# Designing a nanobody against ribonuclease VapC9

The target is the archaeal ribonuclease VapC9: MKKILLDANFLLLPFESKLDLFGEIERIVGEPHSFFTTKSVKLELERFADLKNKKAVAAGCALSYLLPKIALIEDAGYADDSLFALAKKEKFIVCTNDAGLRSRLRAEKIPTIIMRNHKLALL

The starting nanobody, numbered sequentially along its chain: QVQLQESGGGLVQAGGSLRLSCAASGSTSSIVFTGWYRQAPGKQRELLASIISNGNIKYADSVKDRFTISRDNAKNTVYLQINSLKPEDTAVYYCNSYTYTPESPLTEYWGQGTQVTVSS

The predicted pose of the binder on its target:
């Protein structure tokens, strides 16, 4: 059972671009899997939803339509640090486009899903 | 394709109330967000209140104790009740919606606006 850990910006992608997020991850992973995010990521989305722009609309949609379909892991601190710590402790595939987090994950040889040119890729 | 039409504006005395309506037509089942904005002359357009399709509502701090947003799904209409009106509430009020489907990301639509004028 593969464990897929989603950052805040990945949860916005279905609403900001033409992307079937869960379907594309299923295609790329190709084996049984479960989706996860963290409380700190949820809090980040809640802060986005308080903004006065298109990102706020996307965050509200993510909170309402995506979060109920994925498992929520209790954590503390900043979202990127917590996602990294979880991925070091357990076998997660991490979904992120953040350059800093990607660099840290690569250094630990943790598999990462990114979005490039409107498509998802497993690194 | 969504079309939005605002109504319910007009001239009202300070302290009065109006109910603005935003009627949606077209592909209304794909609407995921509706927001009410206003723009006074020489000012930036500001978001006042919003409702997403699951019913979650948000208000700007400046209006949250005087304005109430609501939705009638059978009529595809979103309302803004605006109470205790002040001359500084004078503006054109606009309805905005976003649509979403798995095949189409968020797409923005605006109505033409309805004038609210509050006299002292």
């Amino acid at each position: 059972m593969k464990k897929i850990l989603l950052d805040a910006n990945f949860l916005l992608l279905p609403f900001e671009s033409k992307l079937d997020l869960f379907g594309e991850i299923e295609r790329i992973v190709g084996e049984p899997h479960s989706f996860f995010t963290t409380k700190s990521v949820k809090l980040e989305l809640e802060r986005f939803a308080d903004l006065k722009n298109k990102k706020a609309v996307a965050a509200g949609c993510a909170l309402s339509y995506l979060l109920p379909k994925i498992a929520l892991i209790e954590d503390a601190g900043y979202a990127d640090d917590s996602l990294f710590a979880l991925a070091k402790k357990e076998k997660f595939i991490v979904c992120t486009n953040d350059a800093g987090l990607r660099s840290r994950l690569r250094a630990e040889k943790i598999p990462t899903i990114i979005m490039r040119n409107h498509k998802l890729a497993l690194l | 394709q969504v079309q939005l039409q605002e109504s319910g504006g007009g001239l009202v005395q300070a302290g009065g109330s109006l109910r603005l309506s935003c009627a949606a037509s077209g592909s209304t089942s794909s609407i995921v967000f509706t927001g009410w904005y206003r723009q006074a002359p020489g000012k930036q357009r500001e978001l006042l209140a919003s409702i997403i399709s699951n019913g979650n509502i948000k208000y700007a701090d400046s209006v949250k104790d005087r304005f109430t947003i609501s939705r009638d799904n059978a009529k595809n209409t979103v309302y803004l009740q605006i109470n205790s009106l002040k001359p500084e509430d004078t503006a054109v009020y606009y309805c905005n919606s976003y649509t979403y489907t798995p095949e189409s990301p968020l797409t923005e639509y605006w109505g033409q606006g309805t004038q609210v004028t509050v006299s002292s």

All structures and binding changes here come from computational predictions of each variant's interface, not from measurements.

Round 1. The substitution S53I, in the nanobody's CDR2, increases predicted affinity. Serine hydrogen bonds to target Y65, whereas isoleucine rests against target C61 and Y65 and bonds to S64 through its backbone. Next door, binder N54 loses a hydrogen bond to target S64 and gains contact with G60. This stretch of target helix seems to suit a nonpolar partner better than a small hydroxyl. The variant becomes the parent, the design on which further substitutions are made.

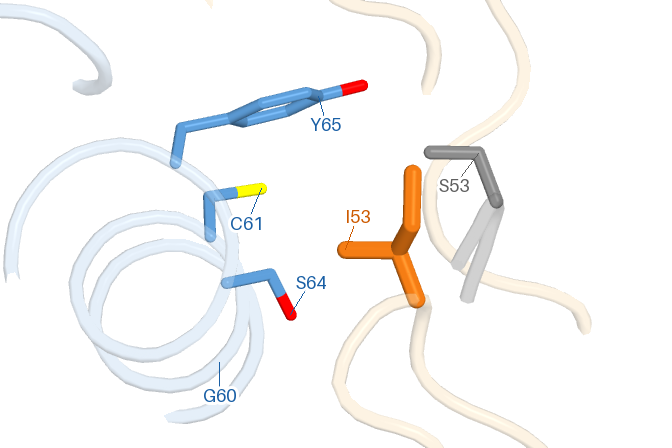
S53I beside target G60, C61, S64 and Y65, with the old side chain in gray, the new one in orange and target residues in blue. Here and below, any dashes link polar atoms that lie close in one sampled model; the discussion ignores those that don't recur across predictions.

Round 2. Y100W/E103D, both in CDR3, is predicted to be beneficial. The parent's tyrosine lies against target P14 and F15. Tryptophan keeps those contacts, hydrogen bonds to the P14 backbone and reaches target Y65, although CDR2 loses its packing against target G60 and C61. Binder position 103 only grazes target K18 with either acid. A larger ring bridging the target's aromatic residues is the likelier source of the gain, but the substitutions are not tested separately. Both carry forward.

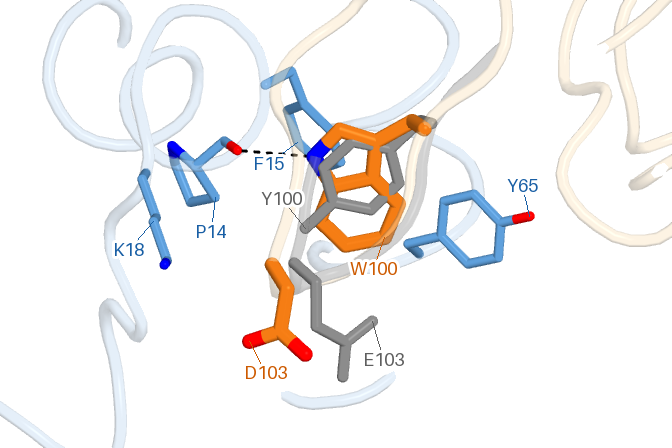
Y100W/E103D with target P14, F15, K18 and Y65.

Round 3. With K58R/D103P, predicted affinity increases. In CDR2, the lysine's salt bridge with target D50 gives way to a hydrogen bond from arginine to that residue's backbone. In CDR3, proline settles against target K18, which aspartate hardly reached, and makes a main-chain hydrogen bond with target L19. CDR2 also picks up contacts with target A56, G60 and C61, while binder L106 loses a backbone bond to target K54. Proline may steady the loop in a useful shape, though either substitution could be responsible. This is the new parent.

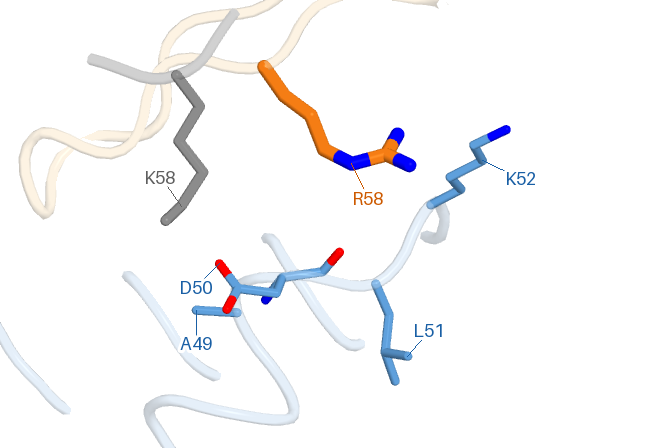
K58R with target A49, D50, L51 and K52.

Round 4. L106M, in CDR3, sharply decreases predicted affinity. The parent's leucine nestles among target F15, K54, V57 and A58, and its backbone pairs with that of F15. With methionine, the nanobody cannot be placed reliably, so there are no new contacts to read. Since methionine is also hydrophobic, the site probably depends on leucine's compact, branched shape. The parent stays.

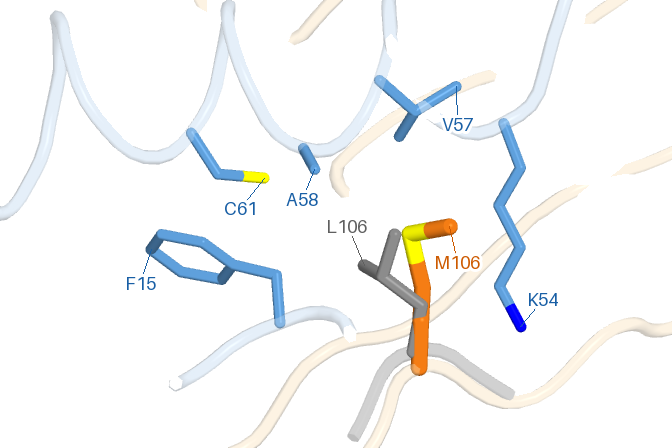
L106M laid onto the parent's pose, with target F15, K54, V57, A58 and C61.

Round 5. The CDR3 pair S104D/L106N is predicted to be strongly deleterious, and is dropped. Binder S104 only brushes target P14 in the parent, while L106 occupies the largely nonpolar site around target F15 and V57. No dependable complex emerges for the variant. Asparagine roughly shares leucine's outline, but burying its amide there would likely be costly. The new charge at 104 may contribute too.

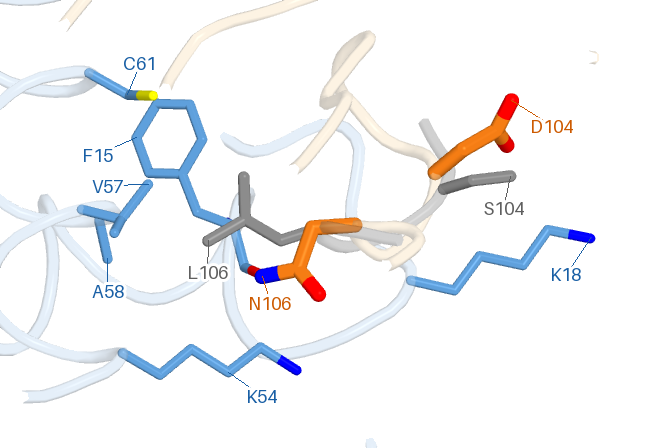
S104D/L106N overlaid on the parent's pose, with target F15, K18, K54, V57, A58 and C61.

Round 6. R58E/Y98D, spanning CDR2 and CDR3, brings a large decrease in predicted affinity. In the parent, R58 bonds to the backbone of target D50 and Y98 leans on target K54 and V57; the variant's placement is uncertain. Glutamate cannot donate that hydrogen bond and may be repelled by D50, while aspartate removes an aromatic surface. Either could explain the loss, and neither is kept.

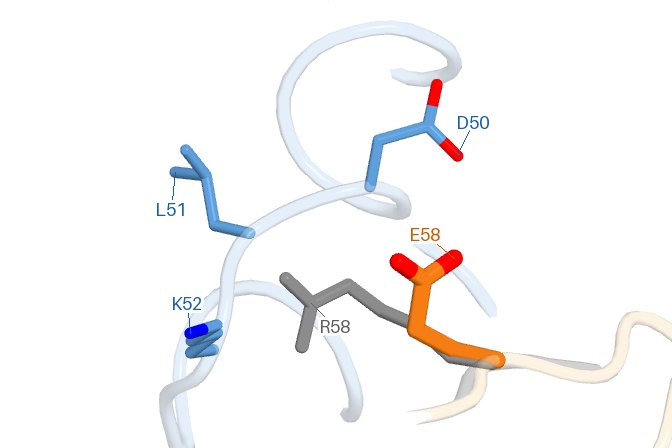
R58E placed on the parent's pose, with target D50, L51 and K52.

Round 7. After W100I/L106V in CDR3, predicted affinity falls steeply, so the parent is retained. The modelling gives no trustworthy arrangement of the two proteins. Isoleucine lacks the ring that spans target F15 and Y65, along with the NH that can bond to the P14 backbone. Valine is shorter than leucine and may underfill the space by target V57 and A58. Staying hydrophobic at both positions appears not to be enough.

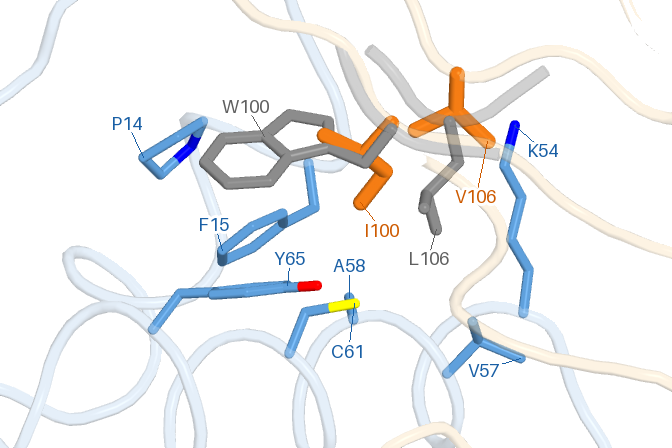
W100I/L106V laid onto the parent's pose, with target P14, F15, K54, V57, A58, C61 and Y65.

Round 8. I53F/P103S is predicted to be deleterious. In CDR2, phenylalanine contacts target S64 and Y65, where isoleucine met C61 and Y65. Its neighbors gain a hydrogen bond to target S64 but lose contacts with A56 and G60 and a bond to D50. In CDR3, serine merely skims target K18 and lacks proline's backbone bond to L19. Both loops seem to fit less closely, and the parent keeps I53 and P103.

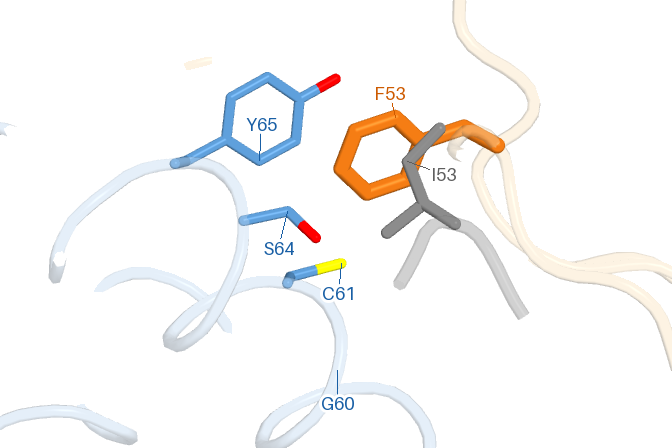
I53F with target G60, C61, S64 and Y65.

Round 9. S104Q/L106T, in CDR3, greatly decreases predicted affinity and is set aside. The variant has no well-defined binding mode. Given how lightly the parent's S104 touches target P14, suspicion falls mainly on position 106: threonine is shorter and more polar than leucine, and probably covers target F15 and V57 poorly.

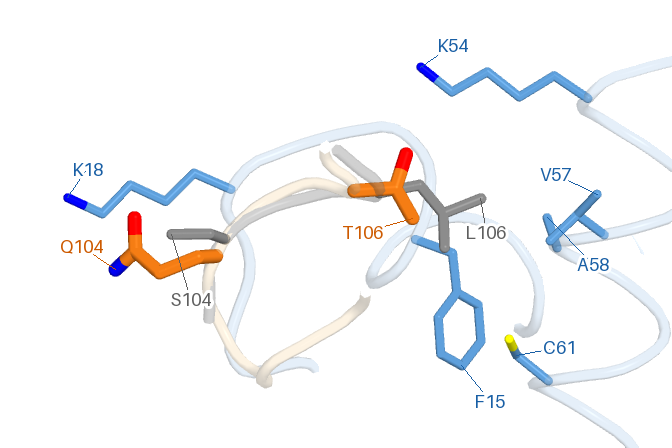
S104Q/L106T overlaid on the parent's pose, with target F15, K18, K54, V57, A58 and C61.

Round 10. Y98F/L106Q is predicted to be highly deleterious. Both of these CDR3 residues contact target K54 and V57 in the parent, and the variant's contacts cannot be assigned with confidence. Phenylalanine removes only a hydroxyl, whereas glutamine brings an amide into leucine's nonpolar site. The latter looks more disruptive, but the pair does not show that Y98F is harmless. The parent is unchanged.

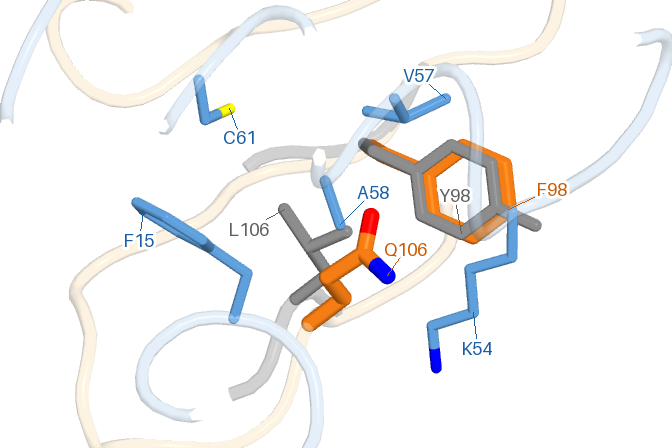
Y98F/L106Q placed on the parent's pose, with target F15, K54, V57, A58 and C61.

Round 11. F33Y/R58H, in CDR1 and CDR2, increases predicted affinity. Tyrosine sits against target V57 just as phenylalanine did, so the contacts reveal no role for its hydroxyl. Histidine keeps arginine's hydrogen bond to the target D50 backbone, adds one to the A49 backbone and presses against D50. A compact polar ring may suit these backbone groups better than a long, flexible chain, although its effect is not isolated. Both substitutions enter the parent.

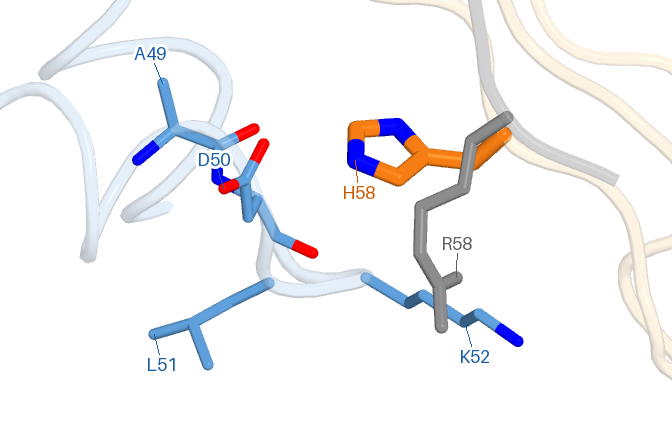
R58H with target A49, D50, L51 and K52.

Round 12. With N54T/W100H, in CDR2 and CDR3, predicted affinity drops sharply. The parent's N54 touches target G60 and bonds through its backbone to S64, while W100 covers target F15 and Y65. No reliable pose is found for the variant. Histidine could in principle still bond to target P14 but offers much less nonpolar surface, and threonine's branching might distort the CDR2 turn. Both are discarded.

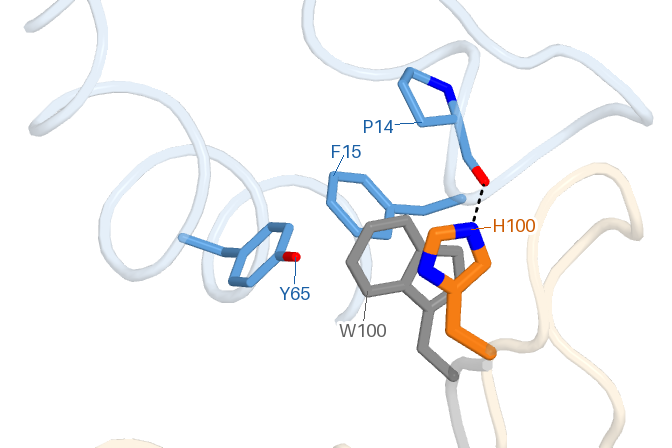
W100H with target P14, F15 and Y65.

Round 13. Y33R/Y98F, in CDR1 and CDR3, is predicted to be strongly deleterious and is not adopted. Arginine still contacts target V57, and phenylalanine still meets target K54 and V57, so the local contacts do not explain the size of the drop. Elsewhere, binder I52 parts from target V57, binder N56 loses its bond to the target A49 backbone, and binder L106 leaves target K54. One possibility is that a positive charge near the target's lysines unsettles the surrounding fit, though the missing hydroxyl at 98 may also matter.

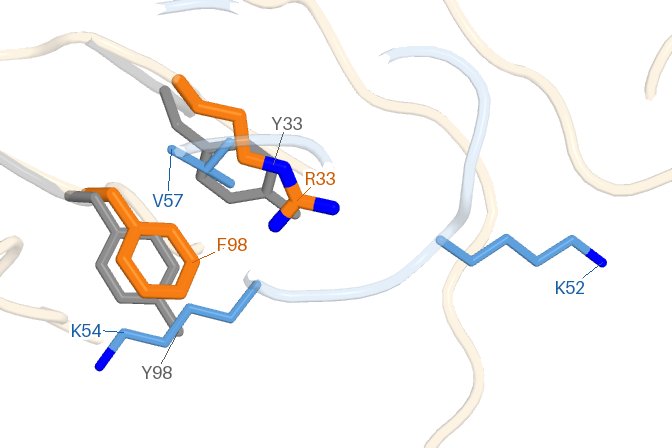
Y33R/Y98F with target K52, K54 and V57.

Round 14. The single CDR3 substitution P105S causes a large decrease in predicted affinity. Proline lies along target E16, S17 and K18, and with serine the complex can no longer be modelled confidently. The ring probably supplies both a contact surface and a backbone restraint that positions neighboring L106. The parent keeps its proline.

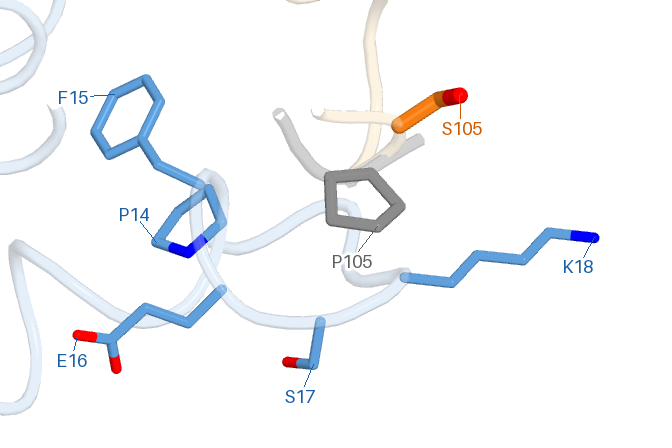
P105S laid onto the parent's pose, with target P14, F15, E16, S17 and K18.

Round 15. Y59D/W100V lowers predicted affinity greatly, and the parent stands. How this variant would dock is unclear. In CDR3, valine is likely too small to replace tryptophan across target F15 and Y65, and its side chain cannot bond to P14. In CDR2, Y59 bonds to target K52 through its backbone, which aspartate could also do, but losing the ring might disturb the nanobody's own packing.

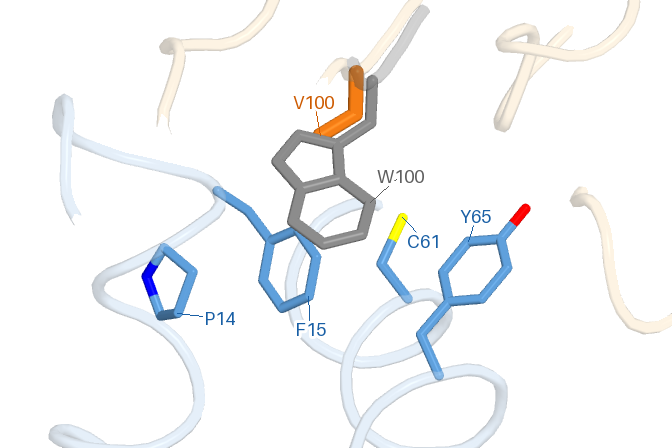
W100V overlaid on the parent's pose, with target P14, F15, C61 and Y65.

Round 16. Y33F/I53S, which restores the starting residues at these CDR1 and CDR2 positions, is predicted to be highly deleterious. Binder position 33 stays against target V57. Serine gives up isoleucine's contact with target C61 for a hydrogen bond to Y65, and binder N54 regains its bond to target S64, but CDR2 loses its packing against target A56, V57 and G60. As in round 1, close packing on this helix seems worth more than those hydrogen bonds, though Y33F may share the blame. Neither reversal is kept.

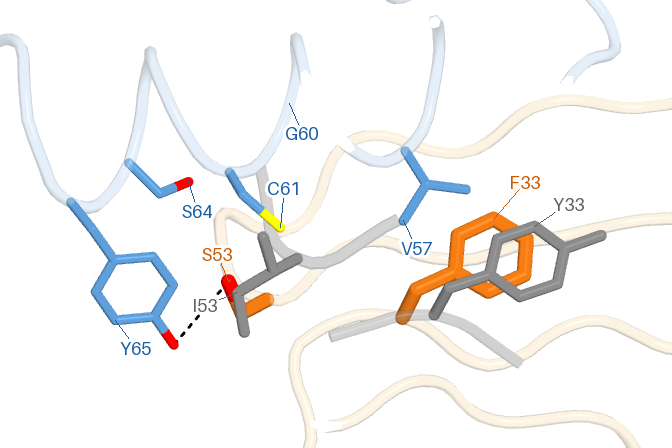
Y33F/I53S with target V57, G60, C61, S64 and Y65.

Round 17. For Y98W/W100I in CDR3, predicted affinity decreases steeply, and the parent remains. There is no convincing pose to inspect. Tryptophan may be too bulky where Y98 meets target K54 and V57, while isoleucine at 100 presumably forfeits the reach across target F15 and Y65 and the bond to P14.

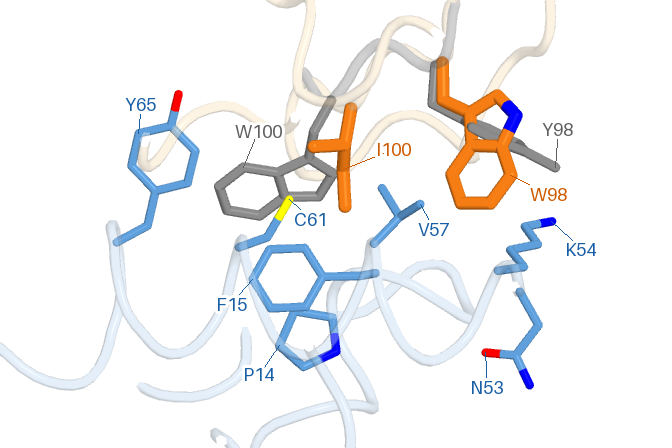
Y98W/W100I placed on the parent's pose, with target P14, F15, N53, K54, V57, C61 and Y65.

The best design is the parent from round 11, which carries F33Y/S53I/K58H/Y100W/E103P relative to the start. Its predicted affinity is far higher than the starting nanobody's, and its interface is modelled with confidence.

Final sequence: QVQLQESGGGLVQAGGSLRLSCAASGSTSSIVYTGWYRQAPGKQRELLASIIINGNIHYADSVKDRFTISRDNAKNTVYLQINSLKPEDTAVYYCNSYTWTPPSPLTEYWGQGTQVTVSS

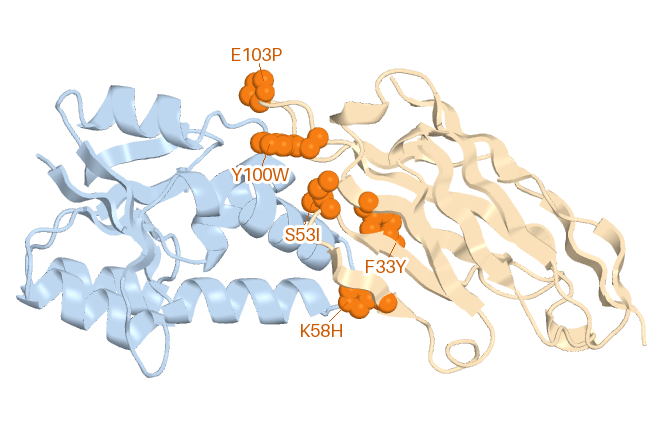
The final complex, with the target in pale blue, the nanobody in pale orange and side chains that differ from the start as orange spheres.

The predictions favor a binder whose CDR3 fits closely around target F15. That means leucine at 106, between target F15 and the helix bearing V57, and tryptophan at 100, spanning target F15 and Y65 while bonding to the P14 backbone. Prolines at 103 and 105 follow the target from E16 to D20, and binder Y98 covers target K54 and V57. Within CDR3, the evidence is cleanest for L106 and P105, each of which is changed alone.

Outside CDR3, the predictions favor isoleucine at 53 against target C61, also supported by a single substitution. From paired substitutions, they favor histidine at 58 by the backbone of target A49 and D50, together with tyrosine at 33 on target V57. They argue against replacing L106, even with another hydrophobic residue, shrinking W100, or putting serine at 53 or 105. More tentatively, they disfavor phenylalanine at 53, serine at 103, arginine at 33 and acidic side chains at 58 and 98.